User: The target is acyl-coenzyme A thioesterase THEM4 from Vibrionaceae: MSVQIPRNHAQCVICQQPFFTDHVIEFQPTAQGVVRAEIVATSQVQGYVGVMQGGLVTALHDSAMLHCLFADGVTAMTAKLETRFHHPVPIGETLIVEAKHLMSKRNVHYLQSEVRCGETLCSSAKSQFISIS

The starting nanobody, numbered sequentially, is: EVQLVESGGGVVQPGRSLRLSCAASGFLLLLFGMHWVRQAPGKGLEWIGNIDDDGNTKYNPSLKSLVTISRDDSTNTLYLQMNSLRAEDTAIYYCARNFDWDSDSDEFYWGKGTLVTVSS

In silico complex, binder last:
């Protein structure tokens, strides 16, 4: 199933422009409630040399989790987001970004996200998104 | 879907130690508070302890010196180490996950349970 991007999201700097990589990130549904992307980040998003800037890791998580909702036709806004940093997220290495919709209560949606380099879990996040409908 | 599968139970002699495992799937264990709870035959549920999402542990005071809760984030597995087992430790042991992060501590996802029988 292709991911439909809401009209008012079409200019997102994170997911609709070549910001983290030389191309637009392509999140693909891999299972019910799960999206995945493979990226190789350029130095444009580094903080310390060779390491992705921590705030931008958080933005990557946010985008992945939102795309998980887009894949289900849900338009929502971030209400809470907590990022954990386990290991440096390297620049120039292949990263797997995966987000999962865990559950919903009415219009509140609970998601998780992970950024891996190989077998290493570099960063994880949890969130609450609020949908309008 | 959320799944919690306990293992490591069985028949064990008094005085021995036993480590129970709880394999989690469908979510990252490290993002949630996790609990161990047991139910002895004919008794109600007894809370053993928990580990929160920051890795801090709390224990039932009556069991504190006999148990240790830990987790391995790389295998997404929760553990309960029990030492100096006694016949009164015979019970079904369950792991449980808080339903969500901060909003409802009274709702849990429960595992299937694993039986520990302490018998000579």
């Amino acid at each position: 199933m292709s991911v439909q991007i809401p009209r008012n999201h079409a200019q997102c700097v994170i997911c609709q422009q070549p910001f983290f990589t030389d191309h637009v990130i392509e999140f693909q549904p891999t299972a019910q409630g799960v999206v995945r992307a493979e990226i190789v980040a350029t130095s444009q998003v580094q903080g310390y040399v060779g390491v992705m800037q921590g705030g931008l890791v958080t933005a990557l998580h946010d985008s992945a989790m939102l795309h998980c909702l887009f894949a289900d036709g849900v338009t929502a806004m971030t209400a809470k987001l907590e990022t954990r940093f386990h290991h440096p997220v390297p620049i120039g290495e292949t990263l797997i970004v995966e987000a999962k919709h865990l559950m919903s209560k009415r219009n509140v949606h609970y998601l998780q996200s992970e950024v891996r380099c190989g077998e290493t879990l570099c960063s994880s996040a949890k969130s609450q998104f609020i949908s309008i409908s | 879907e959320v799944q919690l599968v306990e293992s490591g139970g069985g028949v064990v002699q008094p005085g021995r130690s036993l480590r129970l495992s709880c394999a989690a799937s469908g979510f990252l264990l490290l993002l949630f508070g996790m609990h161990w709870v047991r139910q002895a035959p004919g008794k109600g549920l007894e809370w053993i302890g928990n580990i929160d999402d920051d890795g801090n542990t709390k224990y039932n005071p009556s069991l504190k010196s006999l148990v240790t809760i830990s987790r391995d984030d790389s295998t997404n597995t929760l553990y309960l180490q029990m030492n100096s087992l006694r016949a009164e430790d015979t019970a079904i042991y369950y792991c449980a996950r808080n339903f969500d992060w901060d909003s409802d501590s009274d709702e849990f996802y429960w595992g299937k349970g694993t039986l520990v029988t302490v018998s000579s």

Reply: Every structure and binding outcome here is a prediction, not a measurement.

User: Is W101F/S103P bad news for binding?

Reply: No, predicted binding rises. In CDR3, F101 keeps tryptophan's contacts with target L102, Y110 and K126, while binder position 103 makes no lasting contact either way. The smaller ring may fit better, or proline may stiffen the loop. This variant becomes the parent sequence.

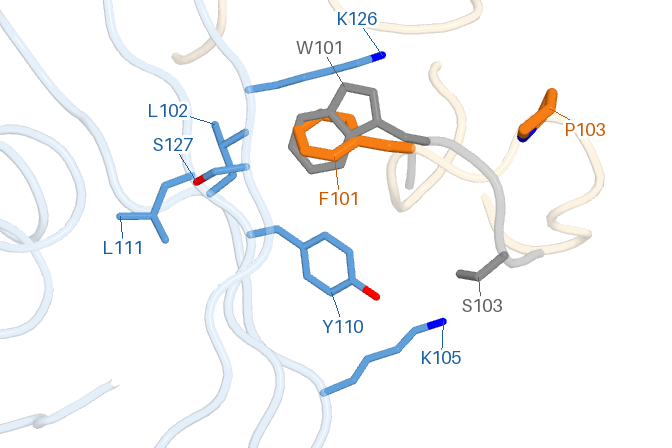
W101F/S103P near target L102, Y110 and K126, with old side chains gray, new ones orange and target residues blue. Only one of the repeated predictions is pictured each time, with dashes for its possible hydrogen bonds; some don't hold up in repeat predictions, and the text doesn't count them.

User: Is binding lower or higher after L30R/F101P?

Reply: Much lower, as modelled. In the parent sequence, L30 rests against target H86 and F101 against target L102, Y110 and K126. The variant has no reliable pose, so lost hydrophobic packing is only a possible cause.

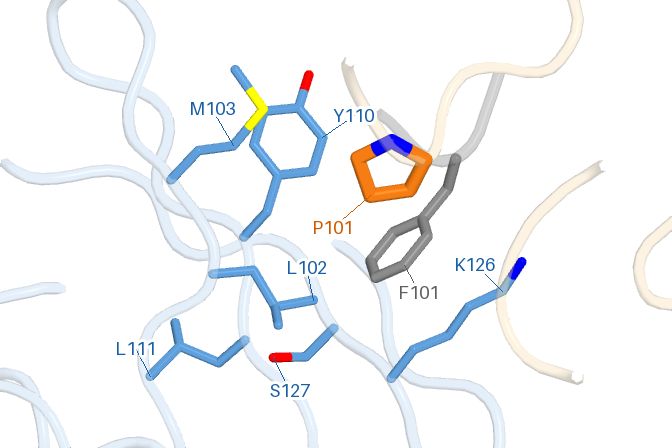
F101P beside target L102, Y110 and K126.

User: Is F101W alone an improvement over the parent sequence?

Reply: No, it's a predicted step backward, and the binder's placement becomes uncertain. With P103 held constant, phenylalanine appears to suit the patch at target L102, Y110 and K126 better than the bulkier tryptophan, so F101 stays.

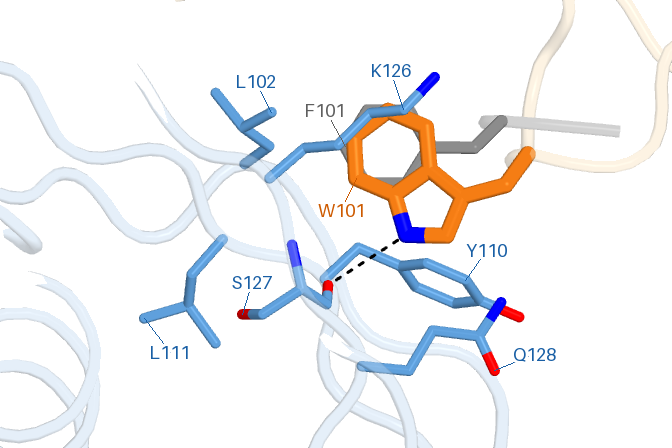
F101W near target L102, Y110 and K126.

User: Is binding impaired by F99Y/F101I?

Reply: Yes, severely, in the prediction. F99, which lies against target M103 and K105, gains a hydroxyl, while binder position 101 loses its ring. Either could disturb packing, but there is no dependable pose to show how.

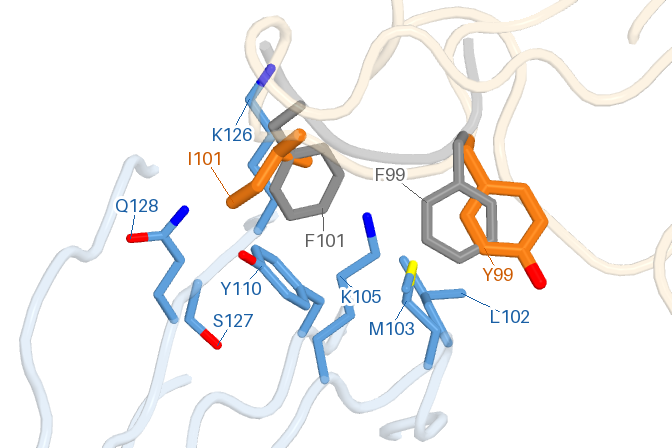
F99Y/F101I with target L102, M103, K105 and Y110.

User: What does D53E do to affinity?

Reply: Nothing meaningful; predicted affinity holds steady. In CDR2, E53 keeps the salt bridge to target K126 and stays near the like-charged target E82, but trades its salt bridge and backbone hydrogen bond to target R84 for packing. Gains and losses elsewhere may balance out. The parent sequence keeps D53.

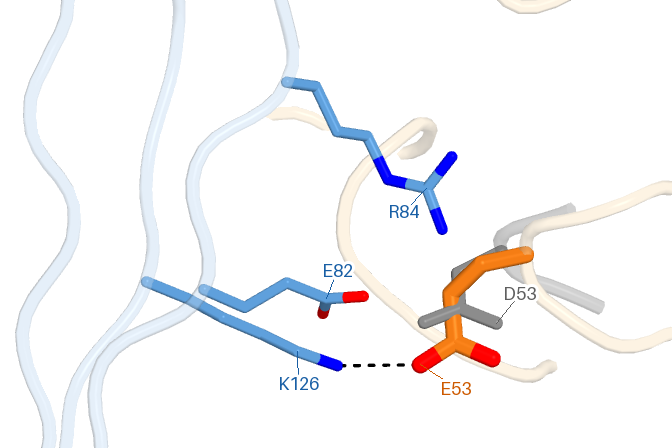
D53E among target E82, R84 and K126.

User: Would you expect R97L/F99I/F101W to improve, impair or maintain binding?

Reply: It is expected to improve binding greatly. L97 gives up arginine's faint contact with target M103. I99 keeps target M103 and exchanges K105 for Y110, while W101 shifts from target L102 and Y110 to K80, S127 and Q128, retaining K126. Binder V2 and F27 now reach target L102, although D100 loses its salt bridge to target K105.

Tryptophan hurts on its own, so its new neighbours probably allow this rearrangement. All three mutations enter the parent sequence.

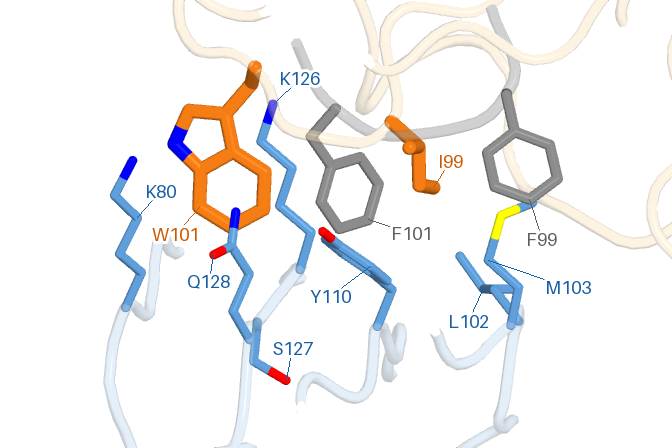
F99I/F101W with target K80, M103, Y110, K126 and Q128.

User: Does L31D/W101K spell trouble for binding?

Reply: Yes, predicted binding suffers. L31 lies against target S124, A125 and K126; D31 instead forms a salt bridge to target R84 and hydrogen bonds to Q112 and S124. K101 pairs with target E82 but sits near the positive K126. The new polar bonds apparently fail to repay the lost packing.

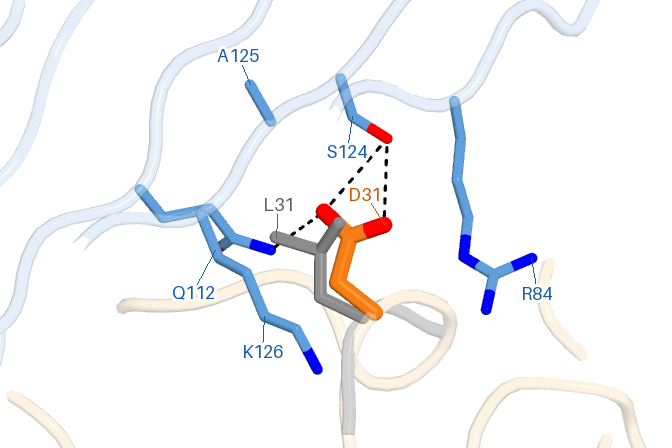
L31D near target R84, Q112, S124 and K126.

User: Is binding lower or higher with D54E/L97R/I99F?

Reply: Far lower, by prediction. The mutations lengthen the acid that pairs with target R84 and restore the starting R97 and F99 beside W101. No credible pose emerges, which fits W101 depending on its neighbours, though D54E may also contribute.

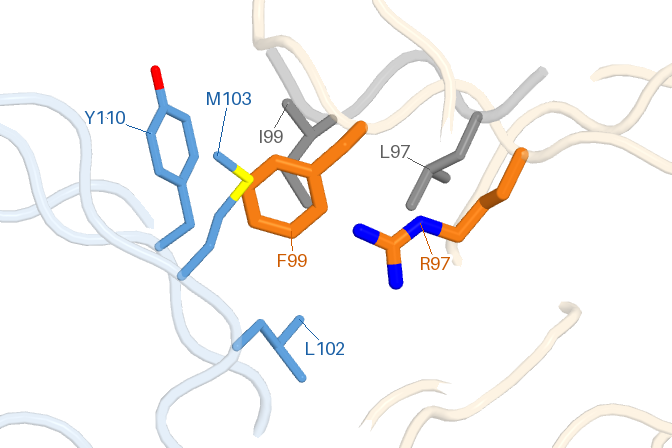
L97R/I99F beside target L102, M103 and Y110.

User: Does E107D improve on the parent sequence?

Reply: Yes, it's a predicted improvement. D107 keeps the salt bridge to target K105 and adds a backbone hydrogen bond with it. The shorter acid may draw this end of CDR3 closer, and it joins the parent sequence.

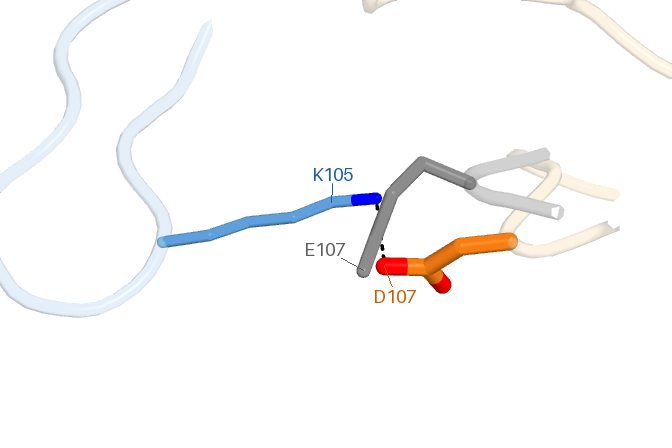
E107D beside target K105.

User: Does L97M/I99V impair binding?

Reply: Yes, modelled binding falls sharply. M97 loses leucine's slight touch on target M103, while the smaller V99 still meets target M103 and Y110. Binder V2 leaves target M103 and F27 leaves target L102, suggesting that the whole hydrophobic cluster loosens.

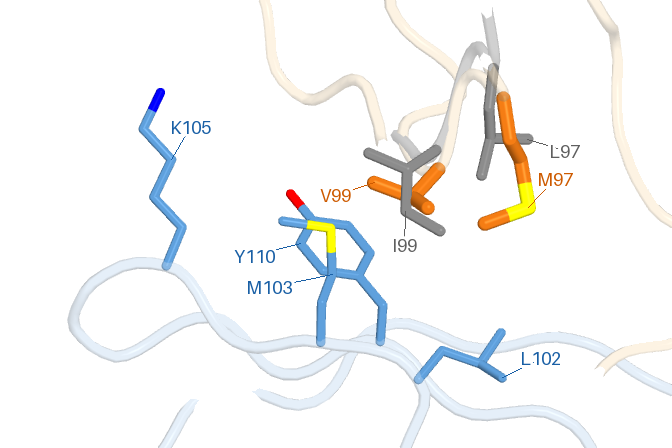
L97M/I99V near target L102, M103 and Y110.

User: How does F32L affect affinity?

Reply: It lowers predicted affinity drastically. In CDR1, F32 lies against target L102 and K126, and with leucine there the binder cannot be placed reliably. Hydrophobicity alone seems insufficient; the ring's reach and flat shape probably matter.

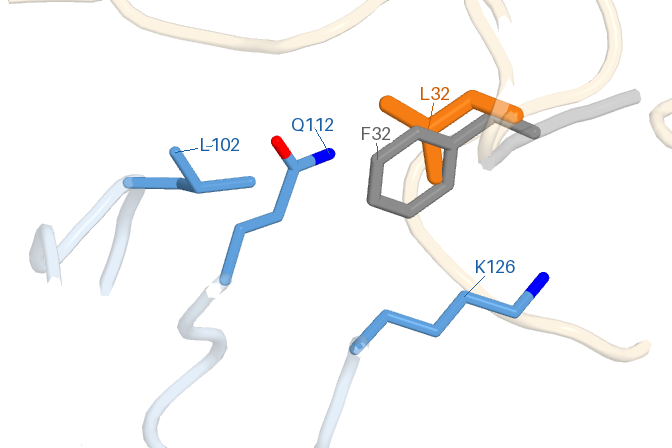
F32L with target L102, Q112 and K126.

User: Is D107I likely to improve, impair or maintain binding?

Reply: It is predicted to impair binding. I107 nestles against target M103 and K105 but loses both the salt bridge and the backbone hydrogen bond to that lysine. Here, pairing charges seems worth more than extra packing.

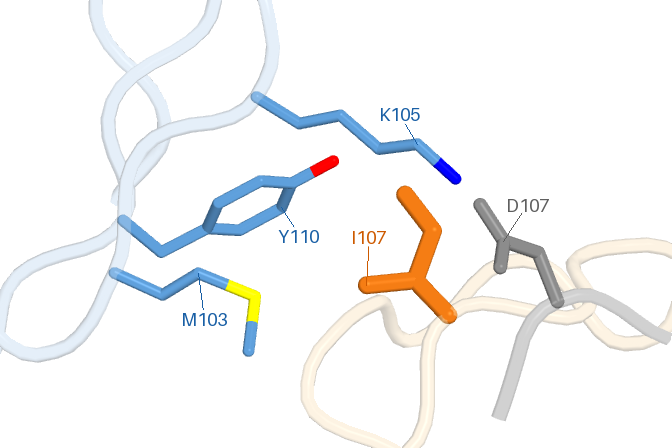
D107I near target M103, K105 and Y110.

User: Is F27K bad news for binding?

Reply: Yes, computed binding suffers badly. F27 covers target L102, and a charged lysine is probably a poor partner for that nonpolar side chain. The variant's pose is too uncertain to assign new contacts.

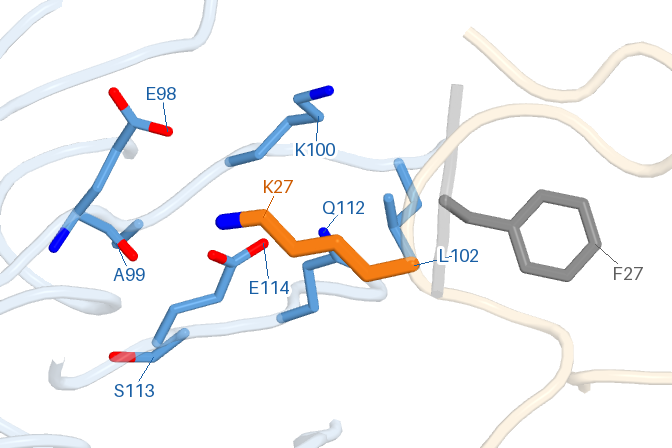
F27K laid onto the parent sequence's pose, near target K100, L102, Q112 and E114.

User: Does binding end up lower or higher after L97R/I99L?

Reply: Much lower in the prediction, with no trustworthy pose. Arginine returns a charge near target M103, and leucine changes the branching where I99 meets target M103 and Y110. Either could be responsible.

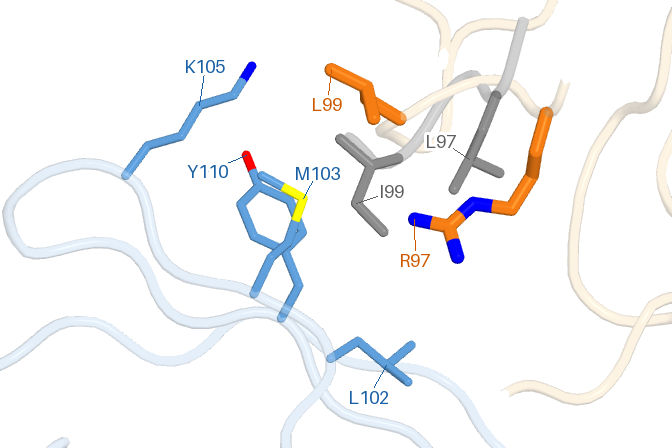
L97R/I99L beside target M103, K105 and Y110.

User: Is G26A/F32W/Y109F an improvement over the parent sequence?

Reply: No, predicted binding weakens. A26 only grazes the target, W32 still meets target L102 and K126, and F109 still meets target M103. Binder L31 loses its packing against target K126, perhaps nudged by the larger ring, but the contacts identify no clear cause.

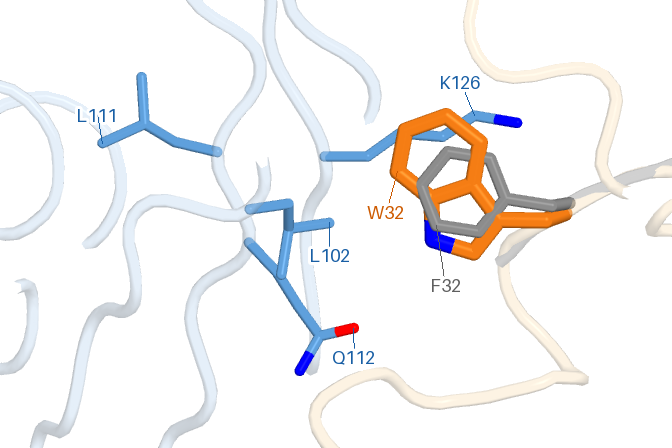
F32W among target L102, Q112 and K126.

User: Is binding impaired by L28A/W101S?

Reply: Yes, heavily, as modelled. A28 keeps the backbone hydrogen bond to target Q112 but loses leucine's packing against target Q112 and E114. S101 offers a hydrogen bond to target K126 in place of tryptophan's broad coverage. Both small side chains probably leave too much surface bare.

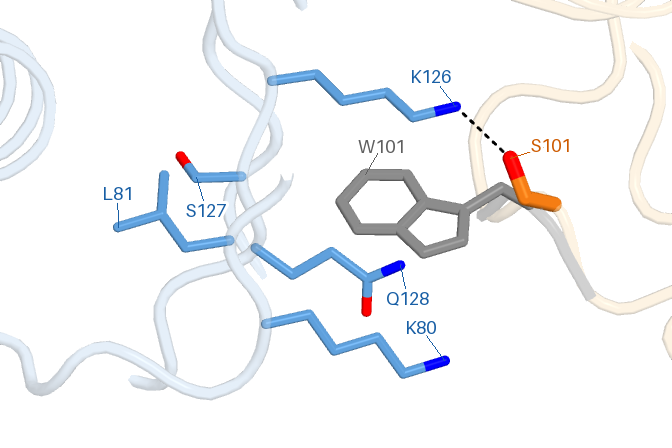
W101S near target K80, K126, S127 and Q128.

User: What does F27L/L28S/W101Q do to affinity?

Reply: It lowers computed affinity steeply. L27 merely brushes target L102, and S28 retains only the backbone hydrogen bond to target Q112. Q101 lies against and hydrogen-bonds to target K126 but misses K80, S127 and Q128. Lost packing at any of these sites could explain the drop.

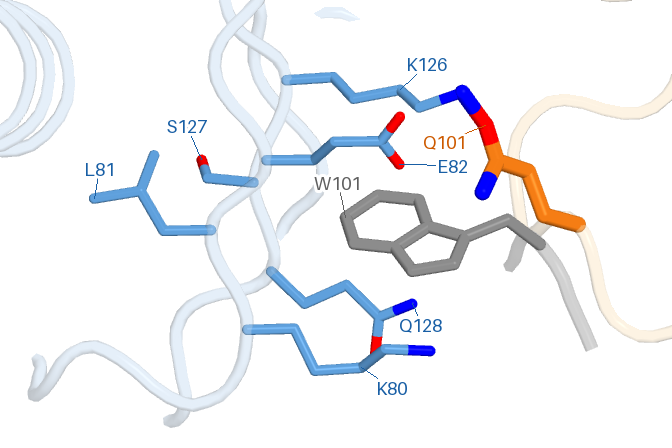
W101Q with target K80, K126, S127 and Q128.

User: Which design is best overall?

Reply: The one carrying R97L/F99I/S103P/E107D, with position 101 back at its original tryptophan. It has a confidently modelled interface and is predicted to bind far better than the start.

Its sequence is: EVQLVESGGGVVQPGRSLRLSCAASGFLLLLFGMHWVRQAPGKGLEWIGNIDDDGNTKYNPSLKSLVTISRDDSTNTLYLQMNSLRAEDTAIYYCALNIDWDPDSDDFYWGKGTLVTVSS

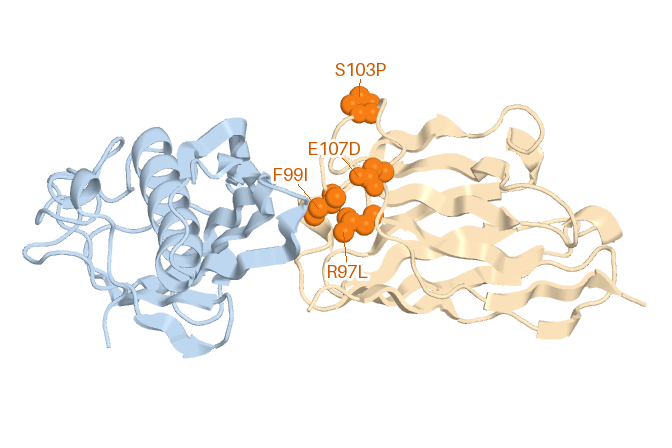
The final complex, with the target pale blue, the binder pale orange and side chains that differ from the start as orange spheres.

User: What does this target want from a binder?

Reply: The predictions favor closely fitted hydrophobic side chains across its strands. Binder F27 and F32 cover target L102, while I99, accompanied by L97, meets target M103 and Y110. With that pair present, W101 spreads over target K80 and K126 through Q128; beside R97 and F99, phenylalanine does better. Binder L28 and L31 add packing and backbone hydrogen bonds, though neither is mutated alone.

Around this core, the predictions favor acids facing basic residues: aspartate at binder 107 for target K105, and either acid at binder 53 for target K126, with D54 paired to target R84. They disfavor lysine at binder 27, leucine at 32, isoleucine at 107, and combinations that reshape the L97 and I99 pair or trade broad packing for small or polar side chains, even when new hydrogen bonds form.